Reading a minibinder interface, one substitution at a time

The starting design is a 63-residue minibinder that lays its second and third helices against an ABC transporter ATP-binding protein from Lactobacillaceae.

Target sequence: MQIQQVSYTFPHAKQPFFDQLSFELPEQQVNFLIGQNGSGKTTLADILVGLRPCQGTLTPKLTAIYLSQHLPMLASVRVSDVAQLILGIEYGQIKVALAQLTSRLDAPTLAFLTPLWHHRYHDLSGGQQKLVQLVLFLQLDRELVVLDEPTAFIDREHVGILVNVIQAHPERTYLMITHDVRDVRAFSKYQVLWLADHKIKASLTRADFEAQAVTAPFLQAFQQD

Starting design: GKTKEQVLEEILSFPPQIEGSPAFIEMMKLLEKFGEETGSEELLRELFREARREVIEKLKPYR

Modelled complex:
């Protein structure tokens, strides 16, 4: 995806936050968007998925989904109820059975999801609630998937499930906002985009990132965690 | 507080963005508030099932 001369001004602001921002988002890759708080990572993500109108162009237009950092759940509904909402929209079906997911999910993901399917959300830990929702939304067929700190509040033992579900779809373009280098290191193939000064300061291949080919205080601090 | 019908109408007034977590979050907040105000998990679950059916039907033409 080519981002060309994108400008965005917050409501009531006198100056643009992004001013003719141009860069490439590599397609059919996992792309990590890193940068300090306030650098505009969430704002850029919103623009890429079409949730914030802006000046400039995004080419090509990709079908997109945005998965926010916080996903509140109704304590008294079942996992199956929420799955039927999310997947029911996608399949055009009022009822969606777990069996319809068996061909789409790997064995560890099914082993995680199956015992929870008939449980109400109040029976799940906060991390389980979040991982279930991510797994369900990731069954939607979209060309661009934006994930805002998707591993936050998920137990480390379950992060592997999320990584596997993402890597099972190499045809998708991913943008993952993270503050944790462990998220980056969990993936076998990726690129890193560094947002600073309301611009993409660097676009690093996995090889460049692991070799620390770009020296900057932020990147050094990020890579030491 | 809002009736079941008023909450359903508000959910159905959202743009067809249930695919994005922002629209999903707003729907969950409305449903949670309804459950708290009525004190009834049964009415909440009934509203959820109705909202699911209506949202799926509304979004069919856009698939």
């Amino acid at each position: 995806m080519q981002i060309q001369q994108v400008s965005y001004t917050f409501p009531h602001a006198k100056q643009p936050f992004f001013d003719q921002l141009s860069f490439e988002l590599p397609e059919q890759q996992v792309n990590f968007l890193i940068g300090q708080n306030g650098s505009g990572k969430t704002t850029l993500a919103d623009i890429l998925v079409g949730l914030r109108p802006c000046q400039g162009t995004l080419t090509p237009k990709l079908t997109a989904i945005y998965l926010s950092q916080h996903l509140p759940m109704l304590a008294s509904v079942r996992v199956s109820d929420v799955a039927q909402l999310i997947l029911g929209i996608e399949y055009g079906q009022i009822k969606v059975a777990l069996a319809q997911l068996t061909s789409r999910l790997d064995a560890p993901t099914l082993a995680f999801l199956t015992p929870l399917w008939h449980h109400r959300y109040h029976d799940l830990s906060g991390g389980q609630q979040k991982l279930v929702q991510l797994v369900l939304f990731l069954q939607l067929d979209r060309e661009l998937v934006v994930l805002d700190e998707p591993t936050a509040f998920i137990d480390r033992e379950h992060v592997g499930i999320l990584v596997n579900v993402i890597q099972a779809h190499p045809e998708r373009t991913y943008l993952m906002i993270t503050h944790d280098v462990r998220d980056v290191r969990a993936f076998s193939k990726y690129q890193v985009l560094w947002l600073a000064d309301h611009k993409i300061k660097a676009s690093l291949t996995r090889a460049d990132f692991e070799a620390q080919a770009v020296t900057a205080p932020f990147l050094q601090a990020f890579q030491q965690d | 507080g809002k009736t079941k019908e008023q909450v359903l109408e508000e959910i159905l007034s959202f743009p067809p963005q249930i695919e994005g977590s922002p629209a999903f979050i707003e729907m969950m907040k409305l449903l949670e508030k309804f459950g708290e105000e009525t004190g009834s998990e049964e009415l909440l679950r009934e509203l959820f099932r109705e909202a699911r059916r209506e949202v799926i039907e509304k979004l069919k033409p856009y698939r």

From binder helix 2, F24, I25, M27, M28 and L31 cover target residues P72, L74, L85, I86 and F137. Helix 3 runs from binder E41, beside target S76, through F48 and R52 to I56, which meets target G88, I89, G92 and I94. Nothing here has been made or tested in a lab: structures and binding effects alike are predictions. Each design is compared with its parent, the best design up to that point.

Design 1. F24R puts arginine in helix 2, where phenylalanine rests against target I86 and F137. Is this a gain, a loss or neutral for binding? Result: a large predicted loss. The variant has no reliable bound pose, probably because a charged group is costly to bury among these hydrophobic side chains. F24 stays.

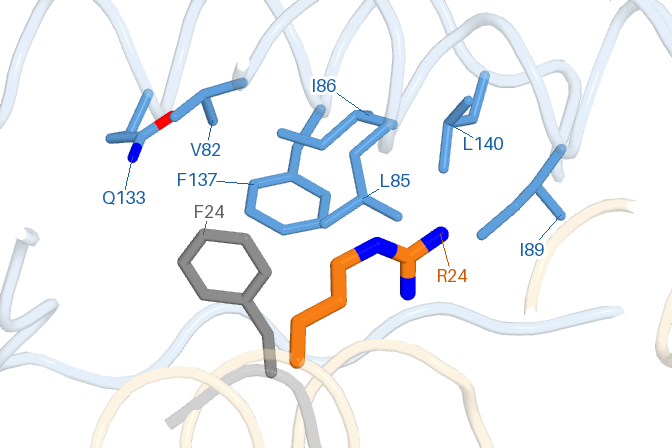
F24R laid onto the parent's pose, with the old side chain gray, the new one orange and target residues, including I86 and F137, blue. Dashes in these pictures mark polar contacts in a single prediction; the text follows the consensus of the predictions, so the two can differ.

Design 2. L59A shortens a helix 3 leucine that only grazes target I89. Where does the variant stand relative to the parent? Result: about level in predicted binding, so the parent is kept. Alanine makes no consistent contact with the target, which suggests the leucine's touch contributes little.

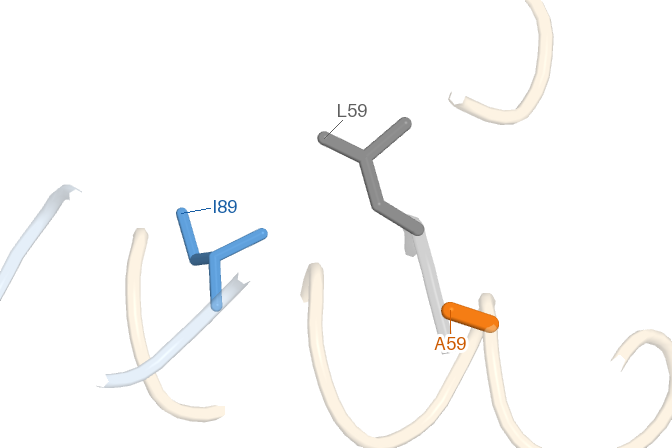
L59A beside target I89.

Design 3. K29R exchanges one positive side chain for another in helix 2, where the lysine has no lasting target contact. In which direction does it push binding? Result: upward in the prediction, and this design becomes the parent. R29 lies against target P72 and hydrogen-bonds to the backbone of H70. Arginine's longer reach and broad, donor-rich tip may help it engage this loop.

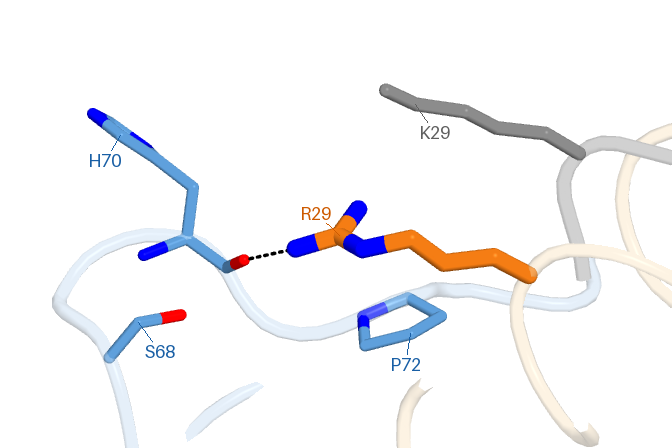
K29R with target S68, H70 and P72.

Design 4. M28W places a bulky ring system in helix 2, where the parent's methionine touches target P72, L74 and V82. Does binding gain, lose or hold? Result: a large computed loss. Tryptophan keeps those partners and adds L85 and I86, while binder F24 picks up target F137. However, binder I25 leaves F137, R29 leaves P72, and E32 loses its hydrogen bond to the target's M73 backbone. The ring seems to fit only at its neighbors' expense.

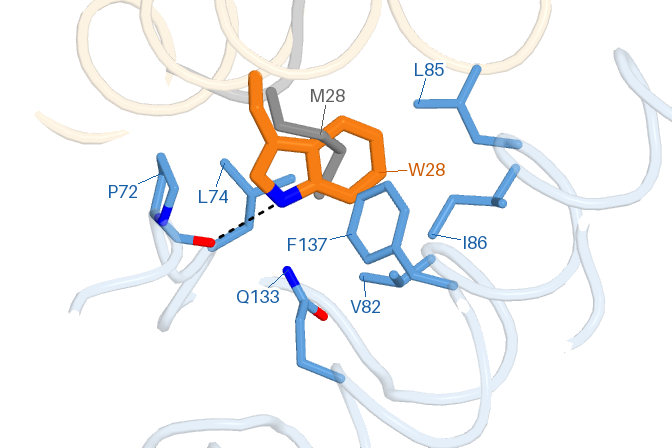
M28W among target P72, L74, V82, L85 and I86.

Design 5. F48Y adds a hydroxyl to the helix 3 ring nestled among target L74, V77, D81, V82 and L85. Is the variant ahead of the parent, behind it or level? Result: far behind in predicted binding. Tyrosine hydrogen-bonds to the backbone of D81 and V82 but loses V77. Binder R52 also leaves target I94, and binder R45 approaches the target's like-charged R120. The new bonds probably cannot repay the cost of burying a polar group and making room for it.

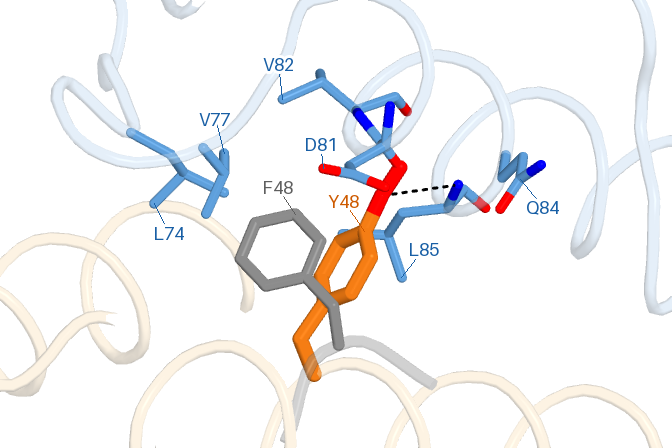
F48Y with target L74, V77, D81, V82 and L85.

Design 6. M28L offers branched leucine in place of the methionine on target P72, L74 and V82. Which way does binding move? Result: it is predicted to stay about where it is, and M28 remains. Leucine holds P72 and trades the other partners for target I86 and F137. A hydrophobic residue of similar size apparently serves as well.

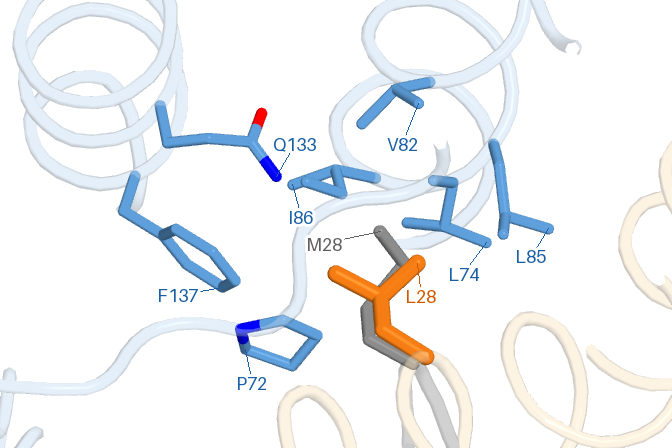
M28L with target P72, L74, V82, I86 and F137.

Design 7. F48M replaces the ring contacting target L74, V77, D81, V82 and L85 with a flexible nonpolar chain. Does that count as a gain, a loss or neutral? Result: a predicted gain in binding, carried forward alongside K29R. Methionine keeps the same partners. Binder L31 now reaches target L74 and binder R45 reaches V77, although binder M28 and E32 lose V82 and L74, respectively. A slimmer, more adaptable side chain may let the helices settle better.

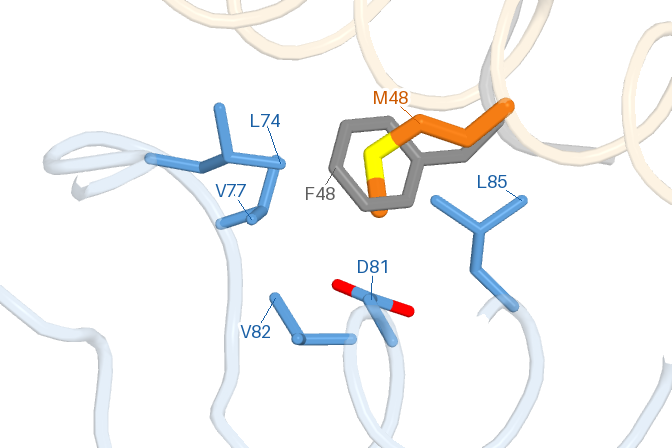
F48M amid target L74, V77, D81, V82 and L85.

Design 8. I18F enlarges a binder loop residue that just brushes target I89. How does it compare with the parent? Result: roughly level in modelled binding, so it is not adopted. Phenylalanine only skims target I89 and R142, while binder M28 regains target V82. The position seems too peripheral for a larger side chain to matter.

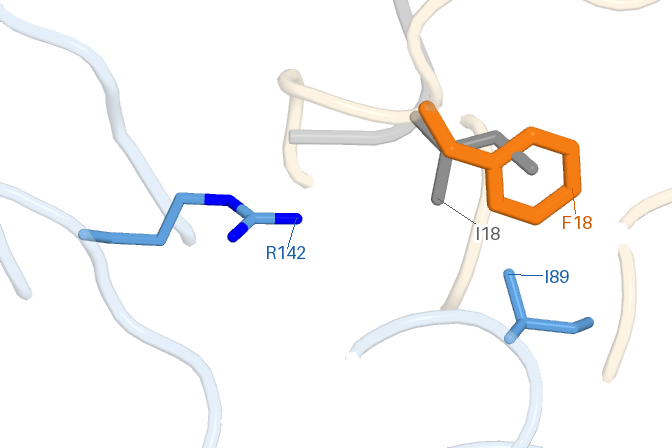
I18F near target I89 and R142.

Design 9. L44K introduces a positive charge where a helix 3 leucine leans on target V77. In which direction does this send binding? Result: sharply downward in the prediction, with no dependable pose for the complex. Lysine probably spoils a hydrophobic contact, bringing a group that needs water to a surface that cannot replace it.

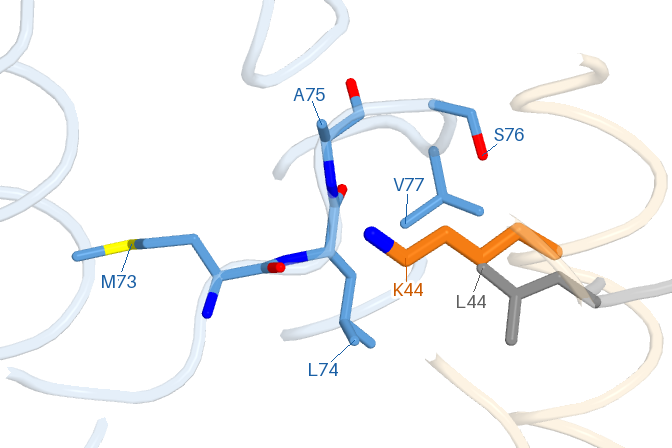
L44K laid onto the parent's pose, beside target L74, S76 and V77.

Design 10. E41Q removes the charge from a helix 3 glutamate that touches target S76 and forms a salt bridge with R120. Is the effect a gain, a loss or neutral? Result: a large loss of predicted binding. No convincing bound arrangement emerges. Because glutamine is almost the same size and shape as glutamate, the missing negative charge is the likely cause.

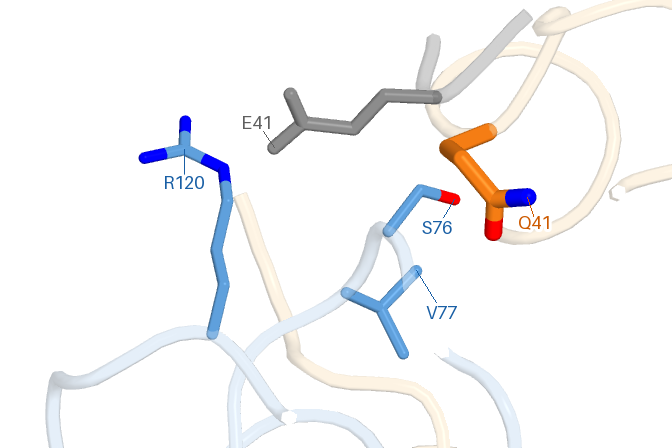
E41Q laid onto the parent's pose, with target S76, V77 and R120.

Design 11. E19W puts tryptophan in the binder loop, where glutamate lies against target R142. Where does this leave the variant relative to the parent? Result: about level in computed binding, and E19 stays. W19 contacts target I89, and its backbone, like that of binder G20, hydrogen-bonds to R142. Binder F24 and M28 add target E90 and V82, respectively, while binder E32 stops packing against target M73. The contacts do not explain why these additions bring no benefit.

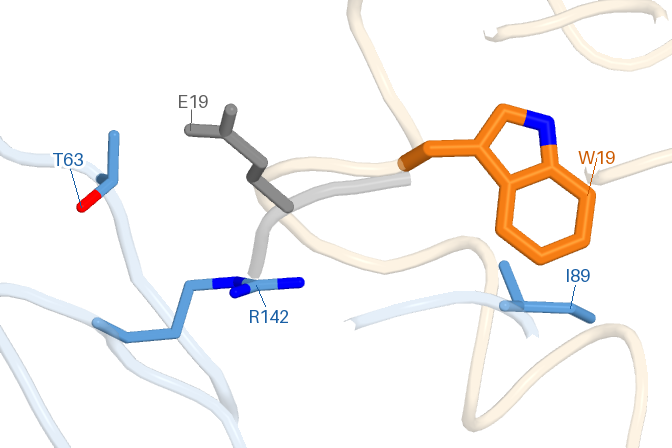
E19W with target T63, I89 and R142.

Design 12. R29K restores lysine, now with M48 present, in place of the arginine that touches target P72 and bonds to the H70 backbone. Which way does it push binding? Result: nowhere much in the prediction, so the parent keeps R29. Lysine lacks the hydrogen bond but now contacts P72, as it did not at the start. That may be why arginine's advantage in design 3 does not reappear.

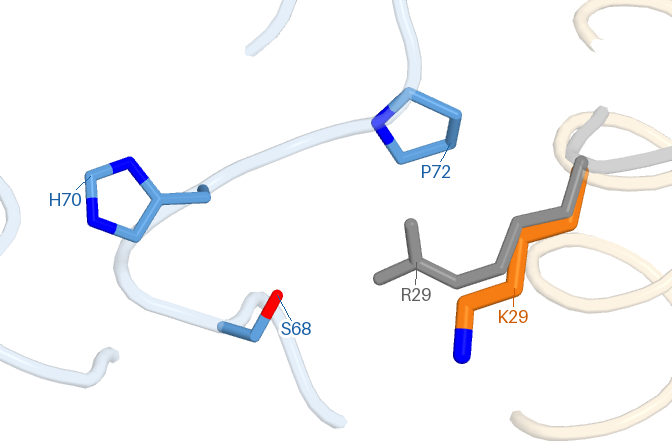
R29K beside target S68, H70 and P72.

Design 13. M28L returns in the M48 parent, where methionine 28 meets target P72, L74, I86 and F137. Is it a gain, a loss or neutral in this setting? Result: essentially neutral for predicted binding, and the parent is unchanged. Leucine gives up I86 but keeps the rest, again suggesting that either medium-sized nonpolar residue can fill this space.

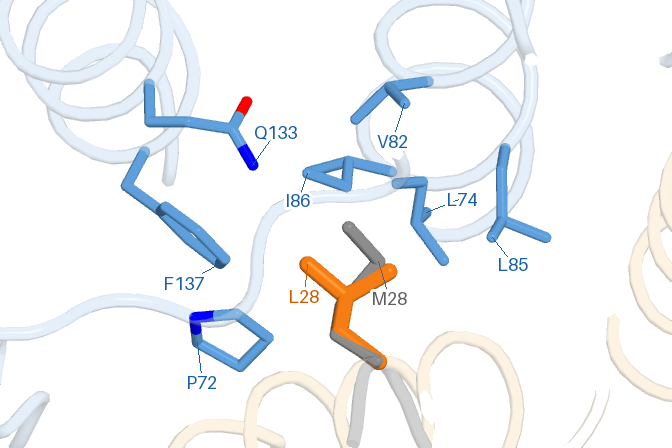
M28L among target P72, L74, I86 and F137.

Design 14. R52E reverses the charge of a helix 3 arginine that lies along target Q84, L85 and I94 and hydrogen-bonds to the I94 backbone. Does the variant lead, trail or match the parent? Result: it roughly matches in predicted binding, and R52 stays. Glutamate keeps Q84 and L85, adds I89 and hydrogen-bonds to Q84. It loses I94, as do binder R53 and I56. The new interactions may simply offset the old.

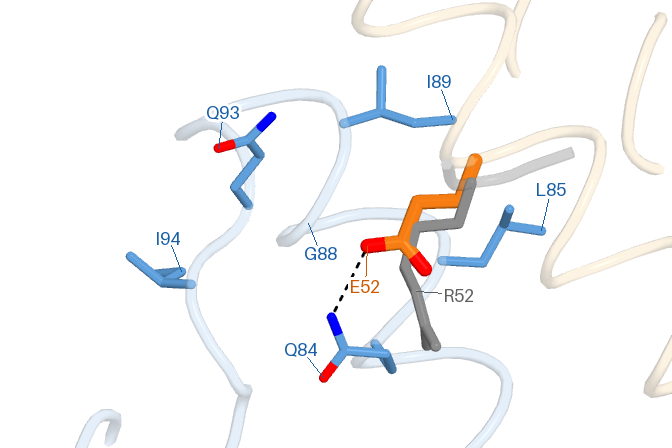
R52E with target Q84, L85, I89 and I94.

Design 15. M28E puts a carboxylate where methionine touches target P72, L74, I86 and F137. In which direction does binding go? Result: steeply downward, as modelled. Glutamate retains only P72 and L74. Binder F24 gains F137, but binder M48 loses L74, and binder R63 loses its hydrogen bond to the target's E90 backbone. A charge in this oily patch probably unsettles the wider interface.

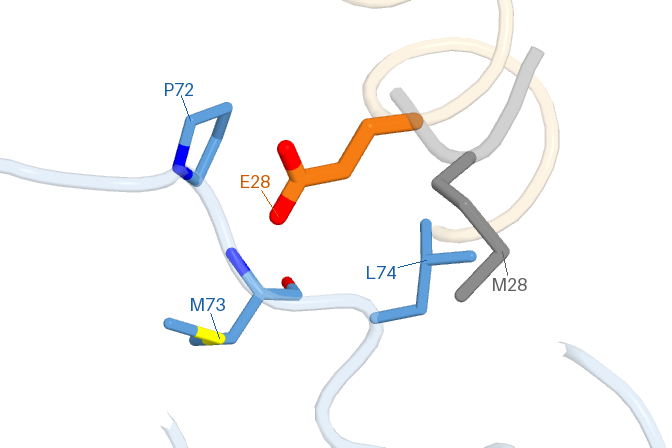
M28E with the parent laid onto the new pose, near target P72, M73 and L74.

Design 16. M48E makes the same exchange in helix 3, at the methionine surrounded by target L74, V77, D81, V82 and L85. Does binding gain, lose or hold steady? Result: a large predicted loss, and the binder cannot be placed reliably. In the parent's pose, glutamate would face nonpolar side chains and the negative D81, so both burial and repulsion are plausible penalties.

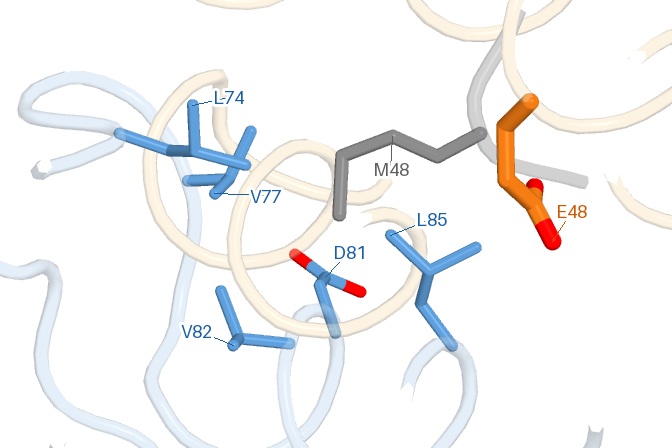
M48E laid onto the parent's pose, among target L74, V77, D81, V82 and L85.

Design 17. M28S swaps the methionine spanning target P72, L74, I86 and F137 for small, polar serine. Where does the variant stand against the parent? Result: behind in expected binding. Serine reaches only P72, probably leaving the patch underfilled. That appears less damaging than the bulk of tryptophan or the charge of glutamate.

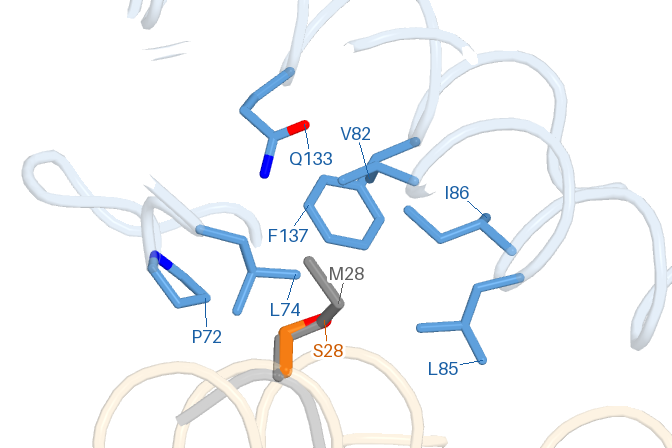
M28S with target P72, L74, I86 and F137.

Design 18. E19P brings proline into the binder loop, replacing the glutamate that rests on target R142. Which way does it move binding? Result: upward in the prediction, and the substitution is kept. P19 nestles against target I89, E90 and L140, and its backbone hydrogen-bonds to R142. Helix 2 contacts shift too: binder F24 trades L140 for L85 and F137, L31 gains L85, M27 loses I89 and M28 loses L74. Tryptophan also reaches I89 and bonds to R142 without benefit, so proline's compact fit or its stiffening of the loop is the likelier explanation.

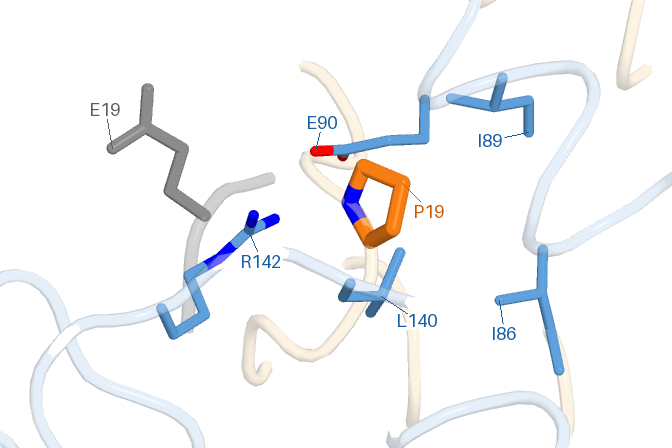
E19P with the parent laid onto the new pose, beside target I89, E90, L140 and R142.

The best design of the series is E19P+K29R+F48M. Its predicted binding is far better than that of the starting design, and its interface is modelled with confidence.

Final design: GKTKEQVLEEILSFPPQIPGSPAFIEMMRLLEKFGEETGSEELLRELMREARREVIEKLKPYR

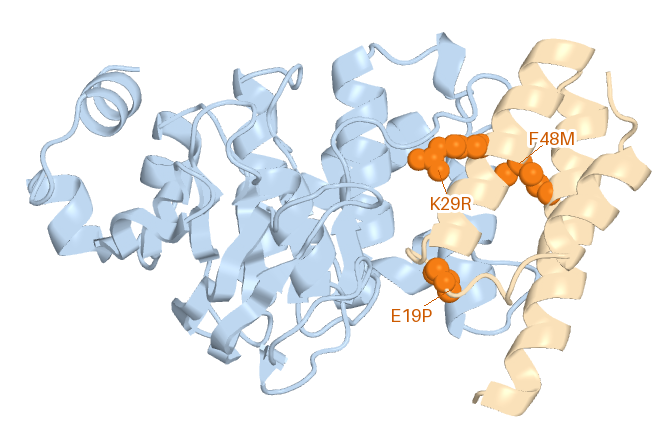
The final complex, with the target pale blue, the binder pale orange and the side chains of E19P+K29R+F48M as orange spheres.

What does this target want from a binder? The predictions favor well-fitted nonpolar side chains over the surface formed by target P72, L74, V77, L85, I86 and F137. On the binder, that means phenylalanine at 24, methionine or leucine at 28, leucine at 44, and methionine in preference to phenylalanine at 48.

Around that core, they favor a negative charge at binder position 41, whose glutamate pairs with target R78 and R120 in the final model, and proline at 19, against target I89, E90 and L140. Arginine at 29 suits the target loop around H70 and P72, though lysine does about as well once M48 is present. Binder positions 18, 52 and 59 each tolerate the one substitution tried.

The predictions argue against neutralizing binder E41, placing the charged residues tried at 24, 28, 44 or 48, adding a hydroxyl to the ring at 48, or making 28 much larger or smaller. They reward a side chain whose size and polarity suit its surroundings more consistently than one that simply touches more of the target.